The target was a bacterial transcriptional regulator involved in carbon catabolite control.

Target sequence: MSVTIKDVAKEANVSPSTVSRVLSDSDKISEKTKRKVRKVMNELGYHINYNARVLVQKSTKTIGIVMKHSATHSWHNPFFPEVLRGISTYCHKLDYSISLTTGESEESIYKEVVKMVHGKRIDGIIVLYSKKDDKVVPFLIEQQVPFVVIGKPMEHTNEIMYVDNDNVQAGKEAAEFLIDLGHEEIGFIGDNPDFQVIQDRMNGFKEALLSNDLFYRDEYIKYVDDNNNRKIVTELFNQEITPTALVISSDIQAIGILKLLHEIGYRVPDDISIVTFNKTFITELSIPSLTTVNTQTYQLGYESSRCLIELINEPEMFKRSVIIPTVIEVNDSHQKVLKV

Starting binder sequence: GKDDDVRFFIRIMERIVSYFLEFILLFESSFGDDDDVREELRKLFGEFLSKAKKILKRFKENPEGDKEIRYELLRLYFKAMQKLEEILERRRR

Predicted complex (target, then binder):
């Protein structure tokens, strides 16, 4: 089934560029020619599909996407494909193409962004993160590039259009869910504290404990990555008093923590309750299925692309924030504390 | 029931397949035009789908293995993502 544009052009006796213009419904091509080409496409079994539409649209409208990690490392986290699904849905609706950063390091990603901007191959940029000492956002401000951040900016908030959840409130609600179940020894696990989202969720967690007259223990606040998670989880549960519940800042981390807890002899939810962030197929397939703060990742992507395209079309518009609501989705990873 | 559990897994597979299709469609604009790499990606995702269908067929025949199916699908997904990472890492060089 690999009928190509060239096959259609040959059978219709037109140039390949004419076929491309028919696919884009160009006004420069007569209706007679459009009907002729479309008839040949049907006869050869060539169907307009996403691939053909992307080829036609490569020529004019492109959004750059800046990721916080290399694409190759990030694909394990379903957050990325889900936010891209939201972005792609709105961009596709308005005939925009998408170009991702592919660099392996923060420095190489920054250089890619510089090339995107100076090469004038993009109309605007979505930055999928907000972190300490970021180089990308200051560069985009300086170059007056239309851009939107998914994440609350750390600096220059008056100059930046952004889409986010209320992550302080979400962290507070995650902790309060566990507090309302009777938990008093509650830990927080995040990945990289340089990212604003992690700090906001931790701050909301802390606010919930303090507002409910519970003890806030620094030793229950852990930041883990792929290299240290086993050590830190072991240390967390090798104490005189250990947590009965955890708020874990991402679903992919929560899957790793579930595995480690099982390996050291703890059962979820029987011994340890867990609430995590992001709703993905990972939280649905996990054992137990994870109670999660649904951050509406698809909608974060959809609204970010909507905001960006509005800004591209009206560069003078007032910069604003769009806050996407969260909701706790109950599953099987939590348990009410029974009084002894 | 049994039919609800099968429908649940089918919906999850449809979402994962949609992620793979979206990735393939975006690959050319982001990683350069390379027919060999694109074919490797299509082969990888086709193998994932084929294996996932076999797993779901086994579950439909023996539904008491729900936890085993969840573990197998998660392992299959992460294994596919690791292979994806390896393919793209070779291409970058």
């Amino acid at each position: 089934m690999s009928v190509t544009i060239k096959d259609v052009a040959k059978e219709a006796n037109v140039s390949p560029s004419t076929v491309s213009r028919v696919l884009s419904d160009s006004d420069k091509i007569s209706e007679k020619t459009k009907r002729k080409v479309r008839k040949v496409m049907n006869e050869l079994g060539y169907h307009i599909n996403y691939n053909a539409r992307v080829l036609v649209q490569k020529s004019t409208k492109t959004i750059g996407i800046v990721m916080k990690h290399s694409a190759t490392h990030s694909w394990h986290n379903p957050f990325f494909p889900e936010v891209l699904r939201g972005i792609s849905t709105y961009c596709h609706k308005l005939d925009y193409s998408i170009s991702l950063t592919t660099g392996e390091s923060e420095e190489s990603i920054y250089k890619e962004v510089v090339k995107m901007v100076h090469g004038k191959r993009i109309d605007g940029i979505i930055v999928l993160y907000s972190k300490k000492d970021d180089k990308v956002v200051p560069f985009l401000i300086e170059q007056q590039v239309p851009f939107v951040v998914i994440g609350k900016p750390m600096e220059h908030t008056n100059e930046i259009m952004y889409v986010d959840n209320d992550n302080v409130q979400a962290g507070k609600e995650a902790a309060e869910f566990l507090i309302d179940l009777g938990h008093e020894e509650i830990g927080f696990i995040g990945d990289n504290p340089d990212f604003q989202v992690i700090q906001d969720r931790m701050n909301g967690f802390k606010e919930a404990l303090l507002s409910n007259d519970l003890f806030y223990r620094d030793e229950y606040i852990k930041y883990v990555d792929d290299n240290n998670n086993r050590k830190i989880v072991t240390e967390l549960f090798n104490q005189e008093i250990t947590p009965t519940a955890l708020v874990i800042s991402s679903d992919i981390q929560a899957i790793g923590i579930l595995k480690l807890l099982h390996e050291i002899g703890y059962r979820v939810p029987d011994d340890i309750s867990i609430v995590t962030f992001n709703k993905t197929f990972i939280t649905e397939l996990s054992i137990p299925s994870l109670t999660t703060v649904n951050t509406q990742t698809y909608q974060l992507g959809y609204e970010s692309s909507r905001c960006l395209i509005e800004l591209i079309n009206e560069p003078e518009m007032f910069k604003r924030s769009v806050i996407i609501p969260t909701v706790i989705e109950v599953n099987d990873s939590h348990q009410k504390v029974l009084k002894v | 029931g049994k039919d609800d559990d099968v429908r649940f897994f089918i919906r999850i597979m449809e979402r994962i397949v949609s992620y793979f299709l979206e990735f393939i469609l975006l690959f050319e604009s982001s990683f350069g035009d390379d027919d060999d790499v694109r074919e490797e990606l299509r082969k990888l995702f086709g193998e994932f789908l084929s294996k996932a269908k076999k797993i779901l067929k086994r579950f439909k025949e023996n539904p008491e293995g729900d936890k085993e199916i969840r573990y197998e699908l998660l392992r299959l997904y992460f294994k596919a993502m690791q292979k994806l990472e390896e393919i793209l890492e070779r291409r970058r060089r």

All structures and effects on binding described here were computed, not measured.

The first design combined F23W, R42Q, Y77L and F78Y, and was predicted to be severely damaging relative to the starting binder, which remained the parent sequence. The binder's F23 had rested against target W75, Y77 against target F281, and F78 against target I252 and I282. Reshaping these aromatic residues together may have spoiled the fit, but no reliable complex emerged to show how.

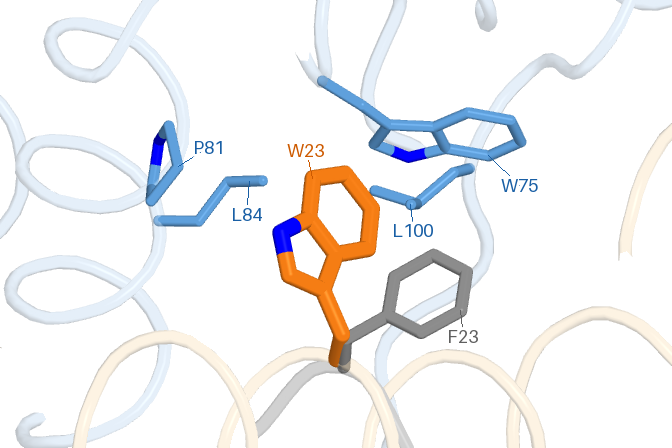
F23W beside target W75, P81, L84 and L100, with the old side chain gray, the new one orange and target residues blue. The close-ups each come from a single predicted structure, whose polar contacts are dashed; only those that persist from model to model count as bonds in the text.

I12W, E28N and R70F were also predicted to be very damaging, leaving the binder's placement uncertain. Its R70 had hydrogen-bonded to the backbone of target E284, which a phenylalanine side chain cannot do, and tryptophan may have been too bulky where I12 met target F281, E284 and L285.

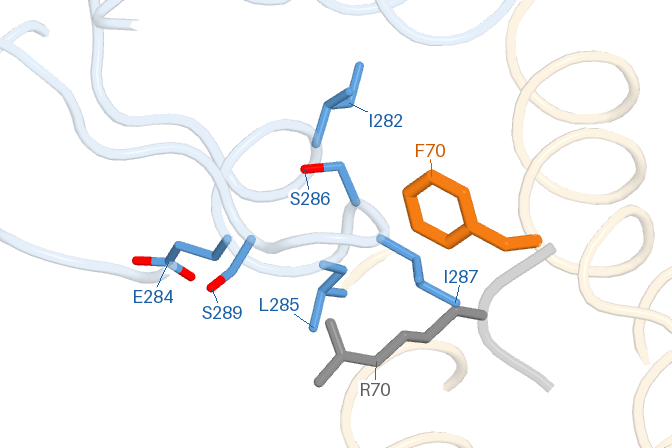
R70F near target E284, L285 and I287.

For R15Y, E22N, F23V and Y77L, the prediction was heavily damaging, again without a dependable complex. The replaced side chains had supplied a salt bridge to target E82, hydrogen bonds to target S88 and the W75 backbone, and aromatic packing, so several anchors were at risk together.

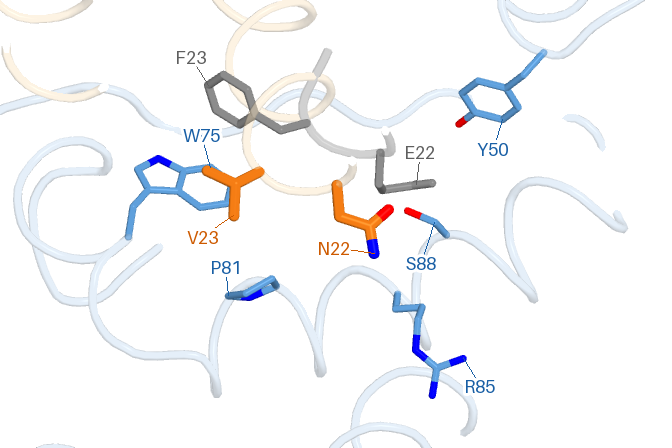
E22N and F23V laid onto the parent pose, near target W75, P81, R85 and S88.

Pairing F8L with M81D was predicted to be highly damaging. The smaller leucine lost F8's contacts with target E284 and L285. Aspartate hydrogen-bonded to target H76 but gave up methionine's packing on target W75, a surface that plausibly prefers nonpolar neighbors. The binder also shifted, breaking its R15 salt bridge to target E82.

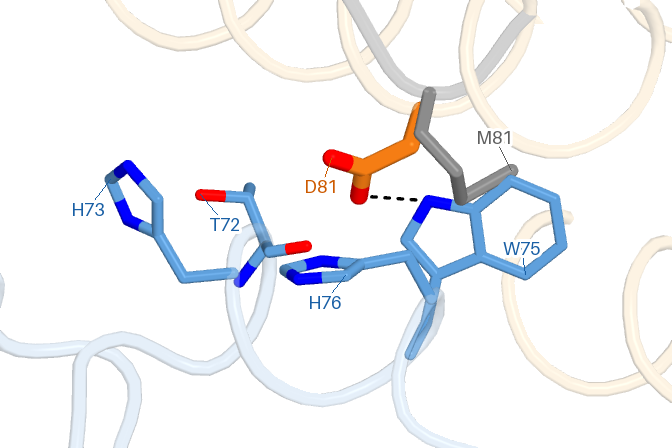
M81D near target W75 and H76, with the old binder laid onto the new pose.

A design with I12F, F23M and E85Q came out as severely damaging in the prediction. Binder position 12 grew beside target F281 and L285, while position 23 lost the ring that had met target W75. Either could have mattered, but the complex was too uncertain to tell.

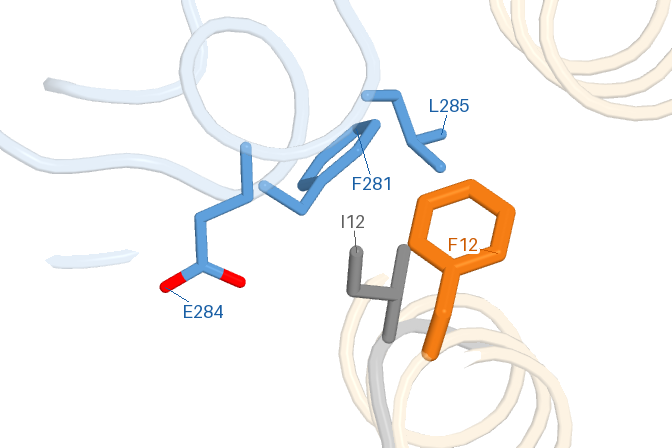
I12F beside target F281, E284 and L285.

S29D, R70E, Y71V and L88K were together predicted to be very damaging, and no trustworthy binding geometry resulted. Glutamate could not donate R70's hydrogen bond to the backbone of target E284, and might have been repelled by that acidic residue. Lysine added charge where leucine had touched target T72.

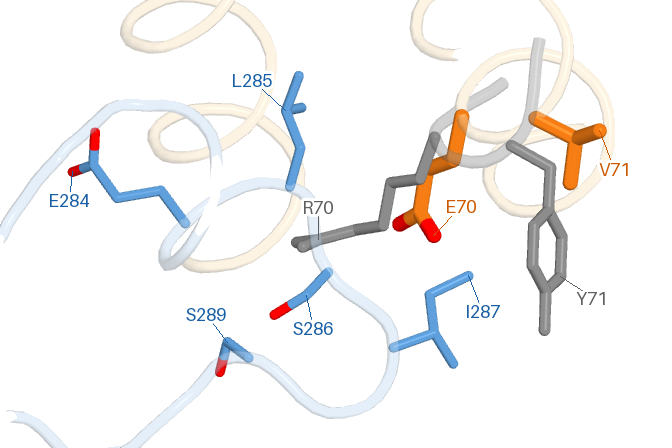
R70E and Y71V laid onto the parent pose, near target E284, L285 and I287.

F23V with R92T was predicted to be damaging. In a shifted pose, valine still reached target W75 and also touched target P81. Threonine, however, seemed too short to replace R92, whose salt bridge to target E104 and hydrogen bond to the backbone of target T102 both disappeared.

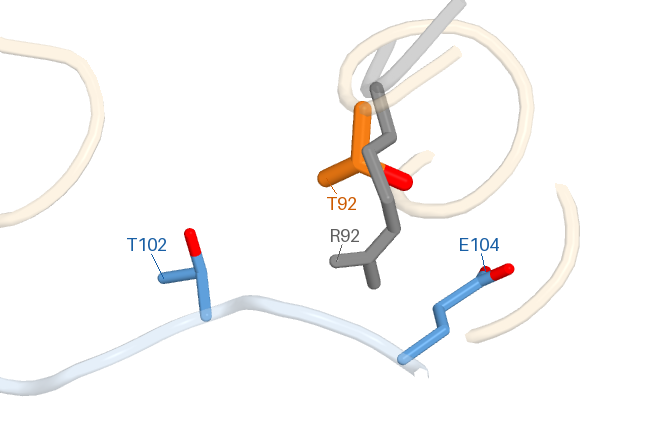
R92T near target T102 and E104, with the old binder laid onto the new pose.

The computed effect of L25M, E28V, S30T and Y77F was damaging. Threonine preserved the hydrogen bond to the backbone of target L100. Phenylalanine still lay against target F281 but, lacking a hydroxyl, lost the bond to the backbone of target W75. The binder moved, and its position 25 no longer touched target Y50.

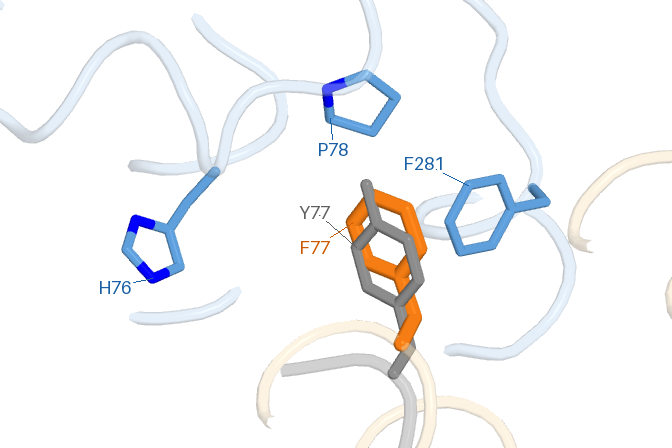
Y77F near target H76, P78 and F281, with the old binder laid onto the new pose.

L26I and F45M were predicted to be advantageous, and both entered the parent sequence. Leucine had packed against target I98, whereas isoleucine, which branches closer to the backbone, reached target L84 and L100 as well. A closer fit to this hydrophobic patch was a plausible cause, although binder position 45, with no lasting target contact before or after, could have acted through the fold.

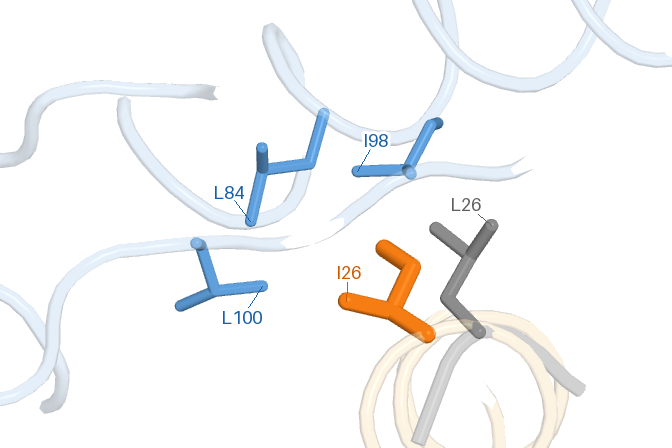
L26I among target L84, I98 and L100, with the old binder laid onto the new pose.

Against this new parent sequence, E28L, G46S and E89R were predicted to be damaging. Arginine formed a new salt bridge with target E104, while the other two positions made no stable target contact. Yet the binder shifted, losing its R15 salt bridge to target E82 and its R70 hydrogen bond to target E284. Distant losses may have outweighed the local gain.

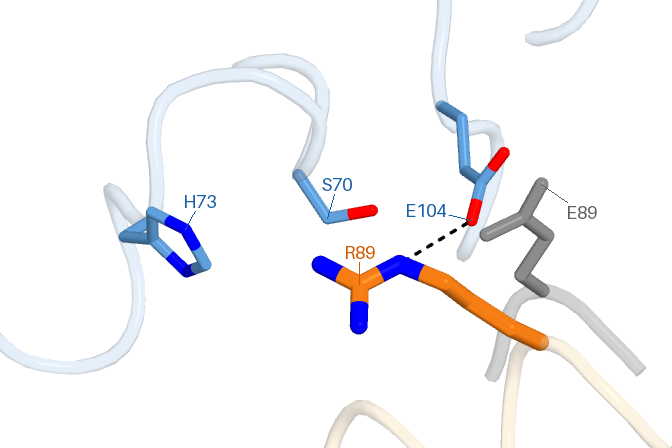
E89R near target S70, H73 and E104.

Combining F27H, L49V, L73A and E85L gave a design predicted to be severely damaging. Histidine kept F27's contact with target W75 but not with target L100, and alanine scarcely reached target L285, which L73 had covered. The binder's new L85 packed against target A71, T72 and W75, apparently without compensating for the hydrophobic contact lost elsewhere.

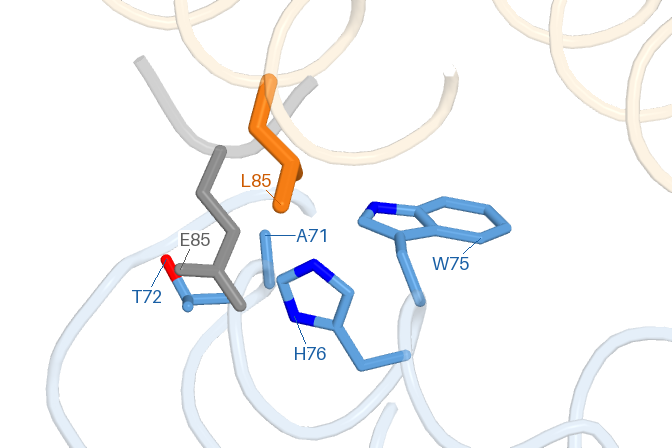
E85L beside target A71, T72, W75 and H76.

E22Q, S29N, L49R and L74F were predicted to be damaging. Glutamine exchanged a hydrogen bond to target S88 for bonds to the target backbone at P81 and R85, and asparagine bonded to the backbone of target I98. Meanwhile, target L285 lost contact with binder positions 8 and 74. These mixed changes did not clearly explain the outcome.

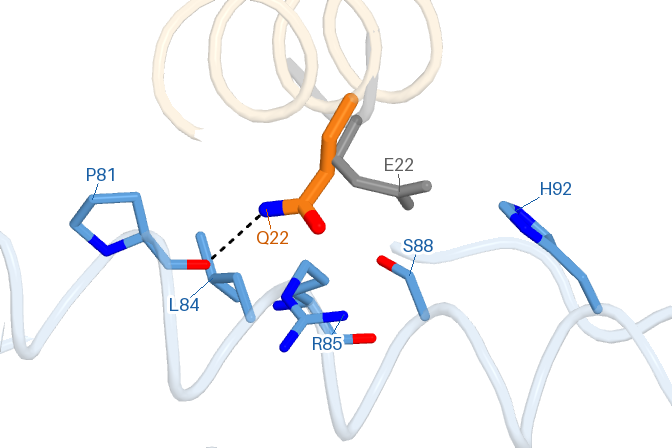
E22Q near target P81, L84, R85 and S88.

With S29R, L74A and Y77V, the predicted effect was highly damaging, and the binder could not be placed reliably. Its L74 had covered target I282 and L285, and its Y77 had covered target F281. Shrinking both probably left this nonpolar surface poorly matched.

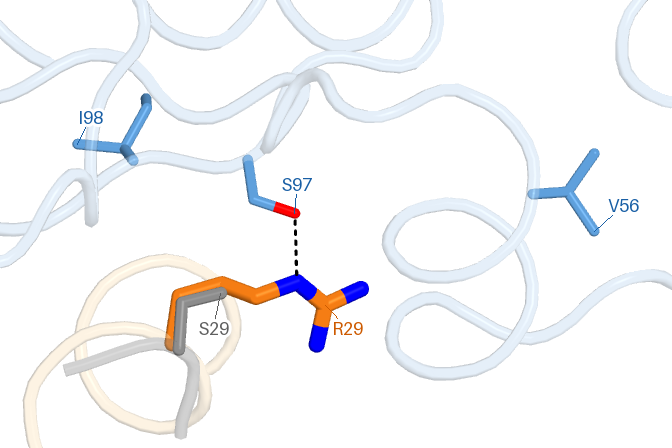
S29R near target V56, S97 and I98.

F23Y, L25R, E28L and S30Q were predicted to be advantageous, and all four were carried forward. In an adjusted pose, tyrosine kept the ring's contacts with target W75 and P81 and added target L84 and L100. Glutamine retained serine's hydrogen bond to the backbone of target L100 and, being longer, also bonded to and packed against target S99. Binder R25 only grazed target S88, and L28 made no persistent contact, so positions 23 and 30 were the likelier contributors, though neither was tested alone.

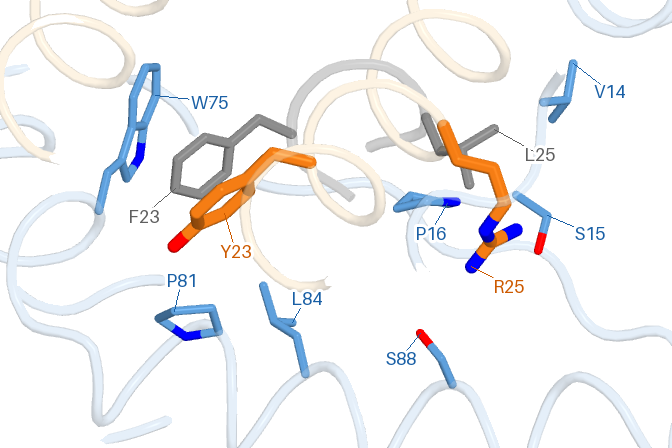
F23Y and L25R near target W75, P81, L84 and S88.

Adding E22V, E39K and E89R was predicted to be advantageous, and this design became the parent sequence. Valine traded the hydrogen bond to target S88 for packing on target L84 and R85, while binder K39 had no steady partner on the target. Binder E89 had by now come close to target E104, so arginine turned a likely repulsion into a salt bridge. E89R, like E28L, had earlier appeared in a design predicted to be damaging, a reminder that a group's outcome need not apply to each member.

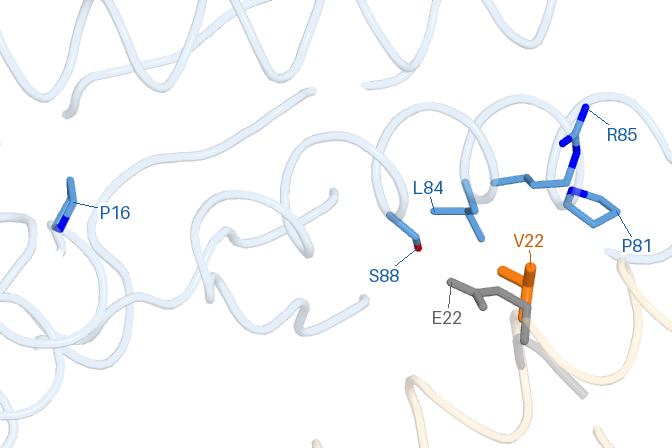
E22V beside target P81, L84, R85 and S88.

I12W with L88E was predicted to be severely damaging, and neither edit was kept. Tryptophan added a contact with target T280, but the binder shifted, separating its V22 from target R85 and its Y23 from target P81. Glutamate hydrogen-bonded to target T72, yet gave up leucine's packing on target W75 and brought negative charge near target E104.

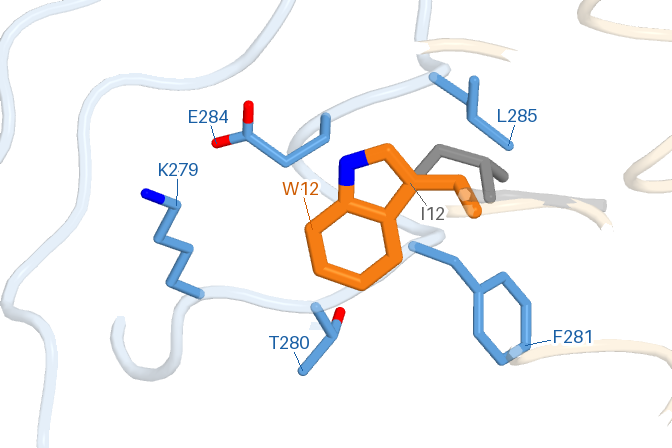
I12W near target T280, F281, E284 and L285, with the old binder laid onto the new pose.

The best design therefore carried E22V, F23Y, L25R, L26I, E28L, S30Q, E39K, F45M and E89R, together predicted to be strongly advantageous over the starting binder.

Final binder sequence: GKDDDVRFFIRIMERIVSYFLVYIRIFLSQFGDDDDVRKELRKLMGEFLSKAKKILKRFKENPEGDKEIRYELLRLYFKAMQKLEEILRRRRR

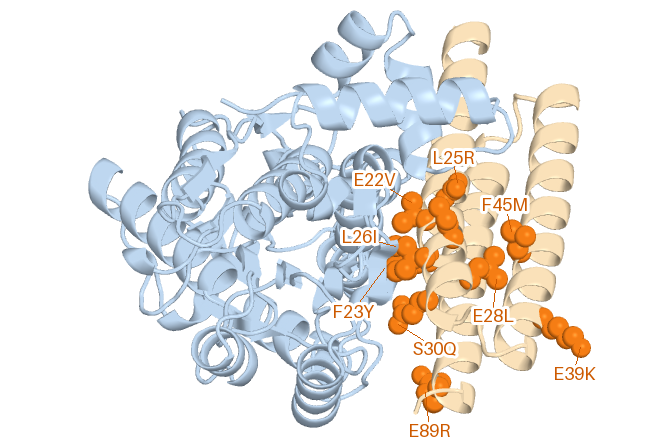
The final complex, with the target pale blue, the binder pale orange and side chains that differ from the start shown as orange spheres.

Overall, the predictions favored a binder whose first and third helices covered two hydrophobic regions of the target. Around target F281, I282 and L285, the binder used aromatic F8, F9, Y19, Y77 and F78 and aliphatic I12, I16, L73 and L74. Around target W75, P81, L84, I98 and L100, it used branched V22 and I26, aromatic Y23 and F27, and nonpolar M81 and L88. Long polar side chains suited the edges: binder Q30 bonded to target S99 and the L100 backbone, binder R70 held the target backbone at E284 and L285, and binder R89 and R92 paired with target E104.

The predictions disfavored designs with an aromatic residue at binder position 12, smaller side chains at 73 or 74, charges at 81 or 88, or replacements for R70, Y77 or R92. Because edits always came in groups, these preferences remained inferences, but new contacts were often not enough when established packing was lost.